Mutating a minibinder against a YjbF family lipoprotein

A leucine in a loop is the landmark of this site on the YjbF family lipoprotein of Marivivens niveibacter, lying where the first and third helices of a 63-residue minibinder both reached it. All structures and binding effects here were computed, not measured.

Target sequence: MGTFLAMKFQYFFLAFALVACGPKAENTGISRAVELALSGRAAQPEQVDPETWLNGAEGVLMAIPTTGWGGLLKSIGQNGDRVTWAGMDERSVTTQSGIVVATRGMGFDLYAADVDGTVAALAGGPTEYQRRFELLEGDDDIARAELNCTFERVGVETVTLATGQYTAERFKEVCLNDLIGFENAYWVQEGGKMIQSQQWISPNLTHLTTQSY

Starting binder: DKELIWKAHRGIYEILEIPDVEEAKKRLKELMKEVISKAKNPKLKKFWRKQEKFILKQLEKRQ

A model of the two together, with the target as the first chain:
Amino acid sequence: MGTFLAMKFQYFFLAFALVACGPKAENTGISRAVELALSGRAAQPEQVDPETWLNGAEGVLMAIPTTGWGGLLKSIGQNGDRVTWAGMDERSVTTQSGIVVATRGMGFDLYAADVDGTVAALAGGPTEYQRRFELLEGDDDIARAELNCTFERVGVETVTLATGQYTAERFKEVCLNDLIGFENAYWVQEGGKMIQSQQWISPNLTHLTTQSY
Amino acid sequence: DKELIWKAHRGIYEILEIPDVEEAKKRLKELMKEVISKAKNPKLKKFWRKQEKFILKQLEKRQ
Repeated sequence: MGTFLAMKFQYFFLAFALVACGPKAENTGISRAVELALSGRAAQPEQVDPETWLNGAEGVLMAIPTTGWGGLLKSIGQNGDRVTWAGMDERSVTTQSGIVVATRGMGFDLYAADVDGTVAALAGGPTEYQRRFELLEGDDDIARAELNCTFERVGVETVTLATGQYTAERFKEVCLNDLIGFENAYWVQEGGKMIQSQQWISPNLTHLTTQSY
Repeated sequence: DKELIWKAHRGIYEILEIPDVEEAKKRLKELMKEVISKAKNPKLKKFWRKQEKFILKQLEKRQ
């Protein structure tokens, strides 16, 4: 008589629950990003309790679907409205008020960005502005790009995160020049906390997603 | 060329969501063939050829 360990009926329901959690149809790229961030495979290769990993620091779930990188990052430094987030693999992302301004260790990194216009627009300022990017090209040169952007409030919606469901405003940012065009999305709670985003960062990495933890 | 830039941007995001790697690679090649052939700006064609090469490599790593 075999043991029931081979059947594992108590775990059968958990597999089906994971399949049931899909993103909204209009949020292209979010579904894979959520899977990568929750799996933690790239940024958190060991089974580490999130509370132990964070050790009192603020955390954020991030993913880059193009490369398959994702996981729980913790804040390791702050300078004004700029926060540097790092994973166990020592790759890092720097944000300015939640807007990605730099990556390190990803390959083809965003070296630096001027996102003052986006930050101002999130705070109710002008909705037409320029972004500037400094992009690493194979580690040899820095390519500079300047894009014209528009910013708009899309509306209020419910956002499902790993920690629960939240009401937030969704914002859309569209930037374009002769070579590059992208659309960014930001979900911001009343009071100004960004709880989710989808942000283009470079031609090769394409987009990075963030979810509040 | 603005419309082609948007088509490439949205197409890439959609392709990255495709679970079947061989289907994703096929769709990427079709997208890039279309936008590269229609673009007038040679810098944009070069930009997309580089982008396609990198993304194809990443899709192959999923297997």

Binder helix 1 ran from that leucine, target L179, across the strand carrying G181, F182 and E183 toward H207. Helix 3 followed the target loops holding P203, N204 and T66. Each variant was built on the best design so far, the incumbent, and compared with it. Mutations are always in the binder, and residues numbered above 63 are the target's.

The first variant was E14->K + I55->L + R62->L. E14 had grazed target T28, I55 had grazed T66 and T206, and R62 had rested against the like-charged target R32. With these mutations, predicted binding went down. K14 found no steady partner, both leucines made only glancing contacts, and binder Q58 lost T67. Removing the apparent repulsion brought no net benefit.

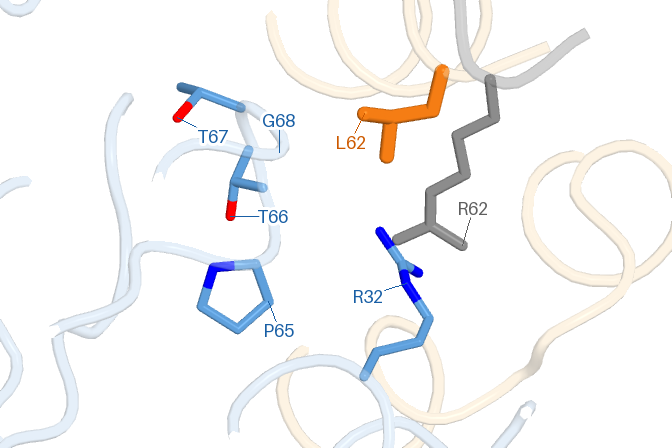
R62->L near target R32 and P65 to G68, with the old side chain gray, the new one orange and target residues blue. These views use one predicted model apiece and draw its polar contacts as dashes; the description keeps to bonds found in a majority of the models.

In L16->Y + Q51->L + Q58->Y, L16 had touched T66, Q51 had hydrogen-bonded to the P203 backbone, and Q58 had lain against T66 and T67. The mutations left a far weaker predicted binder, with no reliable placement on the target. Two tyrosines may have crowded the T66 loop, and leucine cannot supply the glutamine's hydrogen bond.

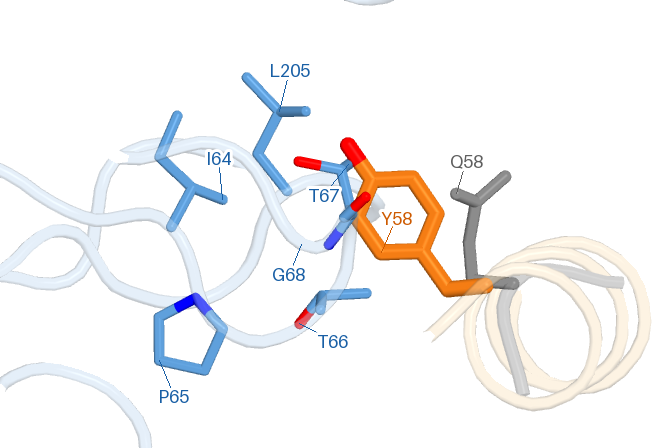
Q58->Y, overlaid on the earlier design's pose, near target T66, T67 and L205.

R62->K changed only the helix 3 arginine beside target R32. The binder bearing it was predicted to stick less well than the incumbent. The lysine kept the charge and hydrogen-bonded to the P65 backbone, so the contacts do not readily explain the loss.

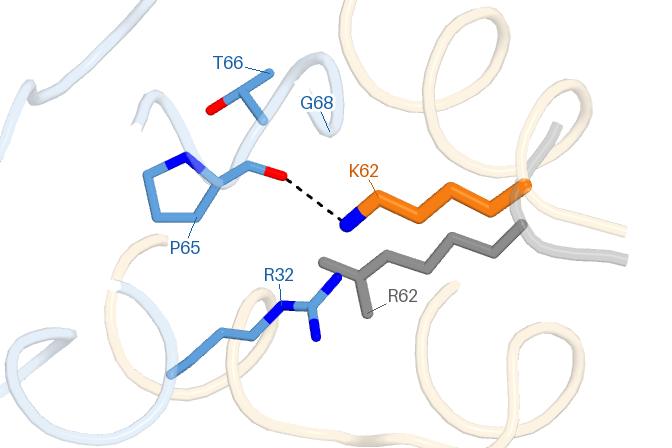
R62->K near target R32, P65 and T66.

L16->V shortened the helix 1 side chain touching T66. Predicted engagement improved, and this became the incumbent. Valine still reached T66, while binder I12 gained T206 and Y13 met W200, hydrogen-bonding to its backbone. The smaller residue probably let the helix settle differently, enough to offset losing the salt bridge from binder R10 to E183.

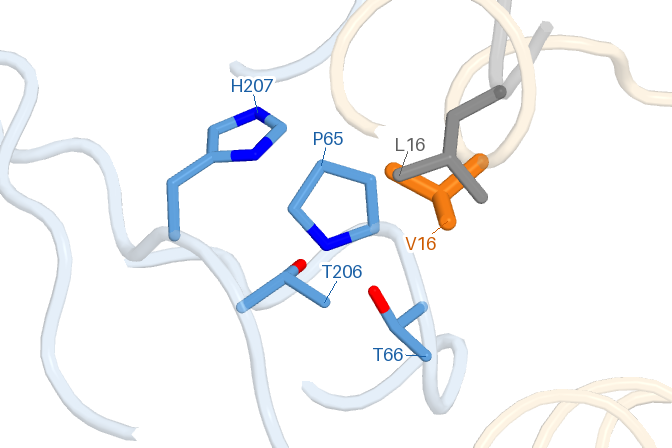
L16->V near target P65, T66, T206 and H207.

F47->Q + Q51->R + Q58->R altered helix 3, where F47 had covered L179, I180 and P203, Q51 had bonded to P203, and Q58 had touched T66 and T67. The change reduced computed affinity. Both arginines preserved those contacts, and R58 added a hydrogen bond to the M106 backbone. Q47, however, left the hydrophobic patch for I142, a plausible source of the loss.

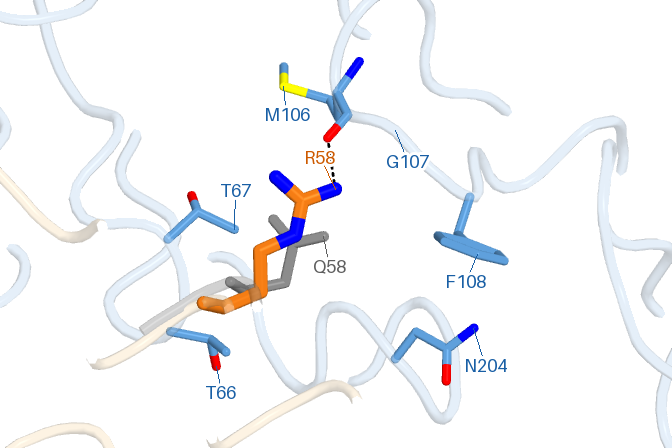
Q58->R near target T66, T67, M106 and N204.

F54->L replaced the helix 3 ring lying against F108 and N204. Predicted binding stayed put, and the incumbent stood. Leucine reached both partners, suggesting that aromaticity was dispensable here.

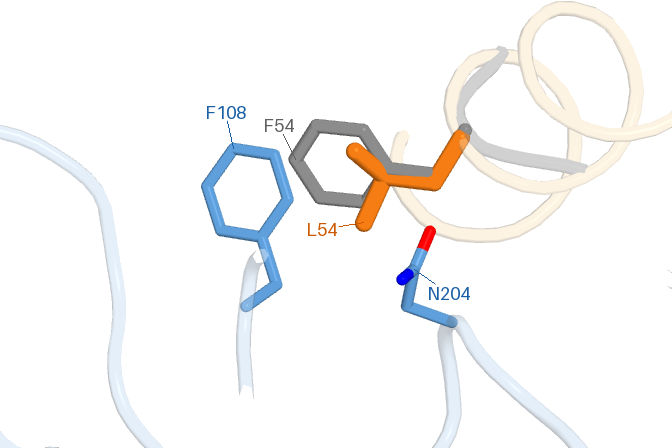
F54->L near target F108 and N204.

In H9->D + Y13->P + F47->R, H9 had lain along G181 and F182 with backbone hydrogen bonds to the strand, Y13 had touched Q198, W200 and H207, and F47 had covered the L179 patch. The result was a much weaker binder in the model. D9 kept the bond to the E183 backbone, P13 only brushed H207, and R47 traded hydrophobic contact for a bond to the L179 backbone. A mid-helix proline and an acid beside E183 are both suspects.

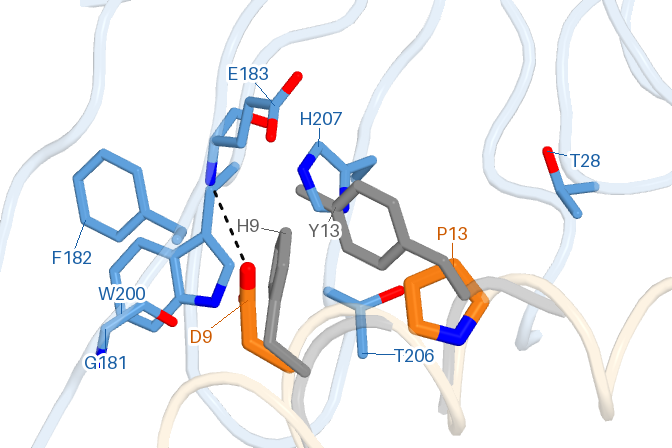
H9->D + Y13->P near target G181, F182, E183, W200 and H207.

E17->K + N41->G + F54->W came next. E17 had touched target G29, R32 and P65 and hydrogen-bonded to H207, binder N41 had grazed D178 from a loop, and F54 had met F108 and N204. This binder was expected to stick far worse, and no dependable pose emerged. Lysine may have repelled target R32, though tryptophan's bulk or a looser loop could also be responsible.

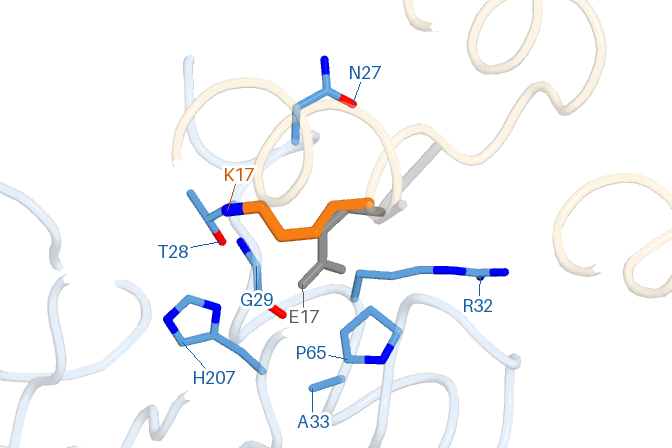
E17->K near target G29, R32, P65 and H207.

In I12->Q + E14->D + I55->V, both isoleucines had rested on T206, while E14 had no steady partner. Modelled engagement fell sharply. Q12 only skimmed T206, V55 lost it, and the hydrogen bonds from binder Y13 to W200 and E17 to H207 disappeared. Stripping the nonpolar cover from T206 probably loosened its surroundings.

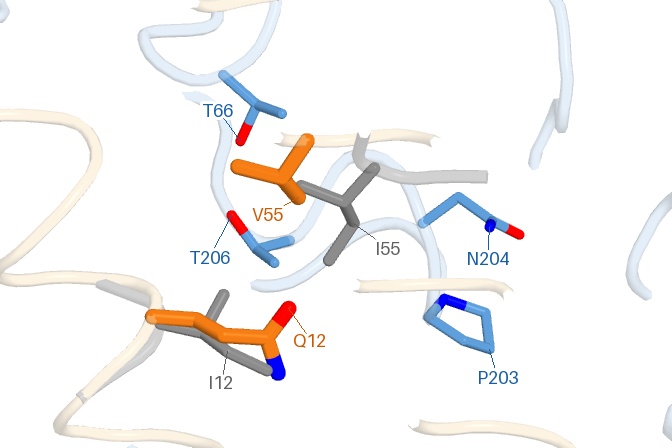
I55->V + I12->Q near target T66, P203, N204 and T206.

V16->E + Q51->F + F54->A replaced residues touching T66, P203 and the F108/N204 pair, respectively. The predicted loss of affinity was large. E16 hydrogen-bonded to T206 and H207, but F51 gave up the P203 backbone bond and A54 fell short of F108. The new bonds may not have repaid those losses and the cost of burying a charge.

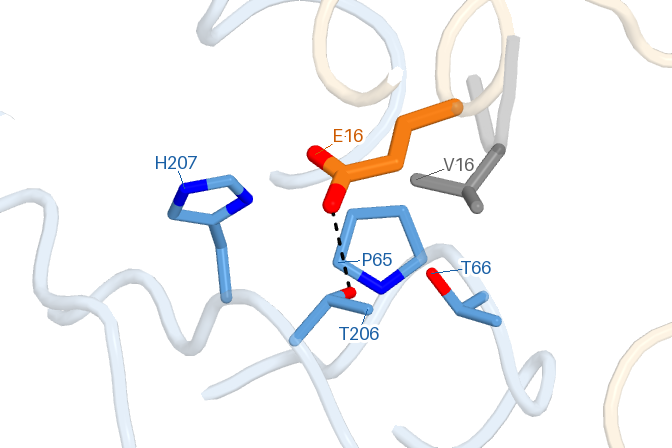
V16->E near target P65, T66, T206 and H207.

Y13->S removed the helix 1 ring that touched Q198, W200 and H207. Predicted binding held level, so tyrosine stayed. Serine scarcely reached H207, while binder R10 regained its salt bridge to E183. Either that compensated or the ring contributed less than its contacts implied.

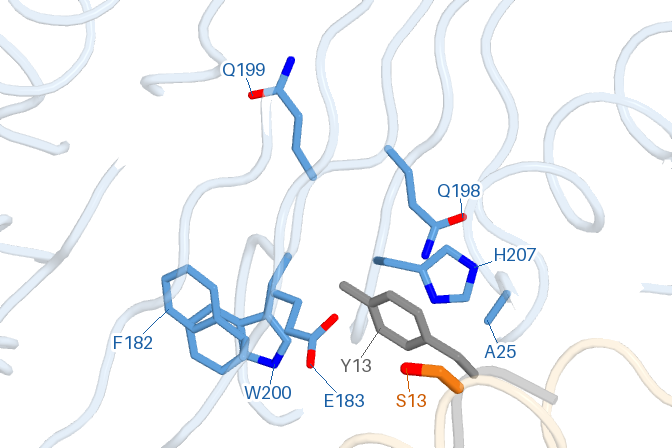
Y13->S near target Q198, W200 and H207.

W6->M + R10->Y + E17->Q reworked helix 1. W6 had covered V174, L176, G181 and F182, R10 had only grazed E183, and E17 had bonded to H207. The mutations gave a stronger predicted binder, and all three were carried forward. Flexible M6 kept the tryptophan's partners, Y10 lay against E183 and hydrogen-bonded to it, and Q17 stayed in place without the H207 bond. Binder Y13 exchanged W200 for a bond to Q198, and Q58 gained one to N204. The added polar pairing may have helped, but no single mutation can be credited.

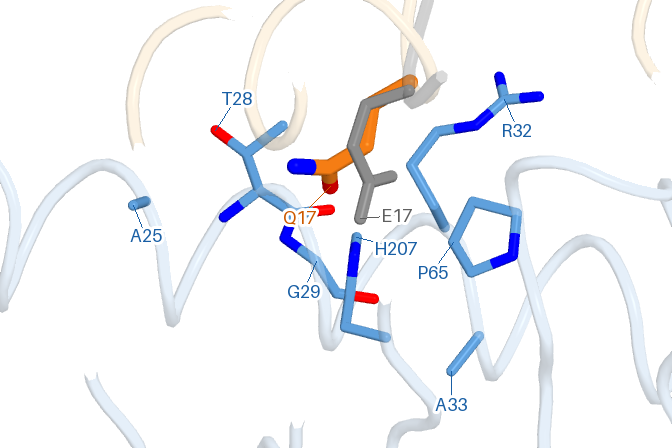
E17->Q near target G29, R32, P65 and H207.

In Y10->F + V16->F + L44->I, Y10 had bonded to E183, V16 had touched T66, and L44 in helix 3 had touched L179. This binder was predicted to stick far less well. Without the hydroxyl, F10 had no steady contact. F16 and I44 kept their partners, but the pose shifted, taking binder H9 from F182 and E183 toward L179 and I180. Any of the three could have disturbed the fit.

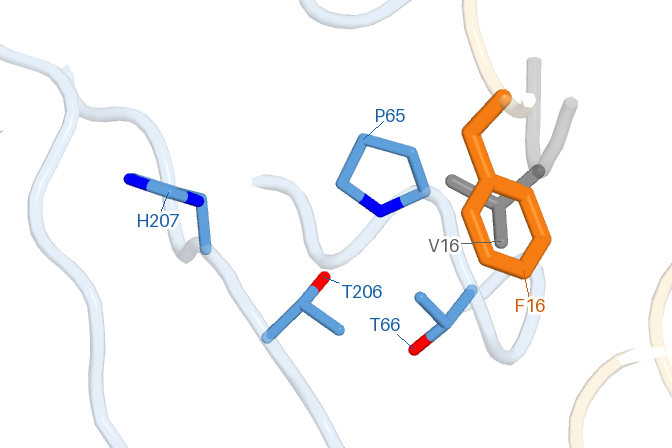
V16->F near target P65, T66, T206 and H207.

H9->Y + Q17->E + F47->L changed the histidine on the G181 to E183 strand, the glutamine by target G29, R32, P65 and H207, and the ring over L179, I180 and P203. Computed engagement was comparable, and the incumbent remained. Y9 preserved the E183 backbone bond and added W200, whereas E17 kept only P65 and L47 only P203. Gains and losses may have cancelled.

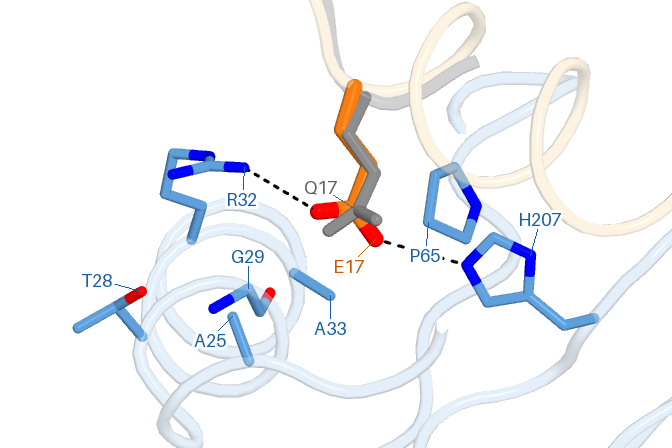
Q17->E near target G29, R32, P65 and H207.

H9->I altered that strand-facing histidine alone. It cut predicted affinity severely. Isoleucine still touched G181 and F182 but lost E183 and its backbone bond, and binder I12, Q17 and Q51 lost contacts farther away. Set beside Y9, this suggests that a flat ring with a polar group helps position the binder.

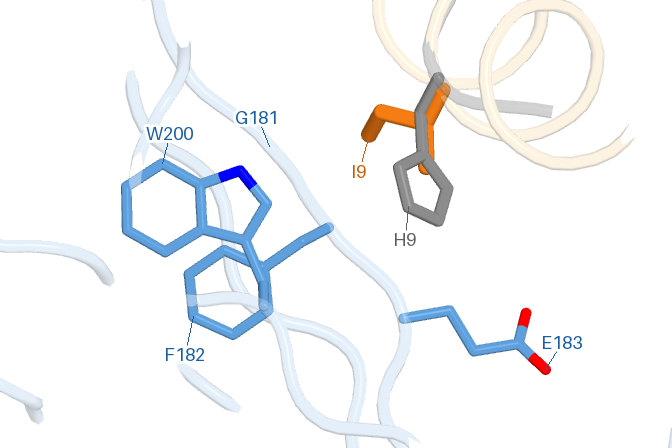
H9->I near target G181, F182, E183 and W200.

F54->Y added a hydroxyl to the ring against F108 and N204. Predicted binding barely moved, and phenylalanine was retained. Tyrosine kept both partners, although binder Q58 lost its bond to N204. The hydroxyl apparently offered nothing useful.

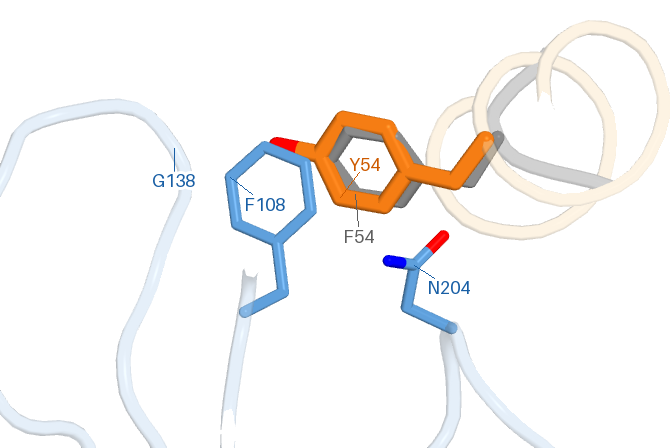
F54->Y near target F108, G138 and N204.

L44->D replaced the leucine resting on L179. It left a far weaker binder in the prediction. Aspartate still touched L179, but the pose shifted, again drawing binder H9 off F182 and E183. A carboxylate is poorly suited to a hydrophobic contact next to the acidic D178. The similar shift in the I44 variant hints that shape mattered too.

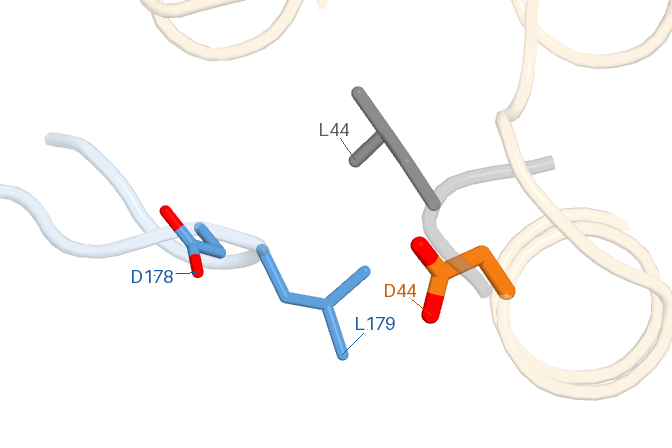
L44->D near target D178 and L179.

In Y13->L + Q17->L + K50->E, Y13 had bonded to Q198 and touched H207, Q17 had lain by target G29, R32, P65 and H207, and K50 had grazed E137. This binder was expected to stick about as well as the incumbent, which stayed. L13 kept H207, L17 exchanged it for target A33, and E50 had no steady partner. Nonpolar contact seemed an adequate substitute at 13 and 17.

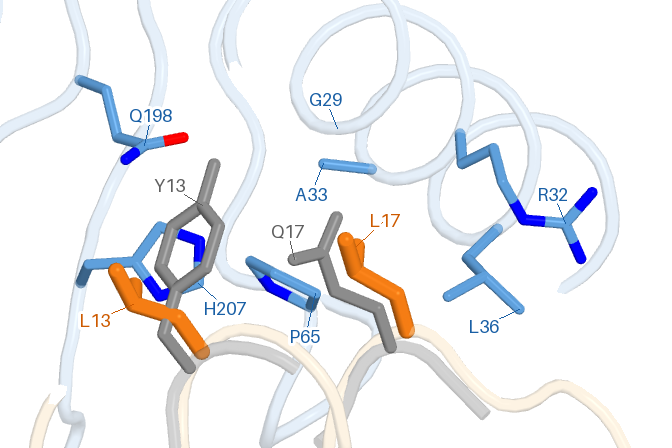
Q17->L + Y13->L near target G29, R32, A33, Q198 and H207.

The best design overall carried W6->M + R10->Y + L16->V + E17->Q. It was predicted to bind better than the start, with a confidently modelled interface.

Final binder: DKELIMKAHYGIYEIVQIPDVEEAKKRLKELMKEVISKAKNPKLKKFWRKQEKFILKQLEKRQ

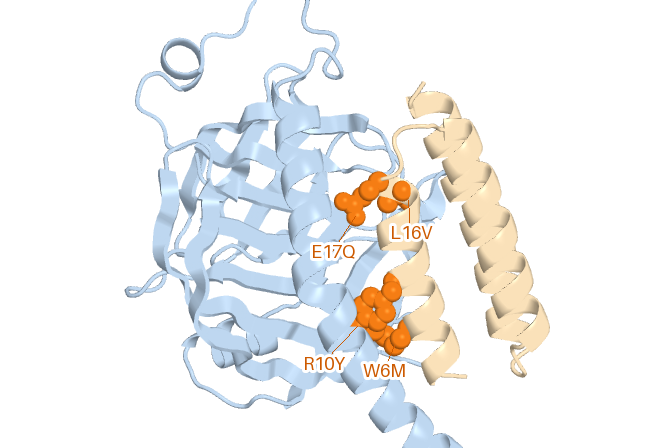
The final complex, with the target pale blue, the binder pale orange and side chains that differ from the start as orange spheres.

For this target, the predictions favor a polar ring at binder position 9, histidine or possibly tyrosine, bonding to the E183 backbone. They favor leucine at 44 against L179 and a compact valine at 16 against T66. Evidence from combined mutations also supports methionine at 6 over V174 and L176, tyrosine at 10 for E183, isoleucines at 12 and 55 around T206, a hydrophobic residue at 47, and glutamine at 51 for the P203 backbone. Arginine was preferred to lysine at 62.

There was latitude at 13 (tyrosine, serine or leucine), 17 (glutamine, glutamate or leucine) and 54 (phenylalanine, leucine or tyrosine). The predictions argue most directly against isoleucine at 9 and aspartate at 44. Less certainly, they discourage bulk or charge at 16, proline within helix 1, a positive charge at 17, and alanine or tryptophan at 54.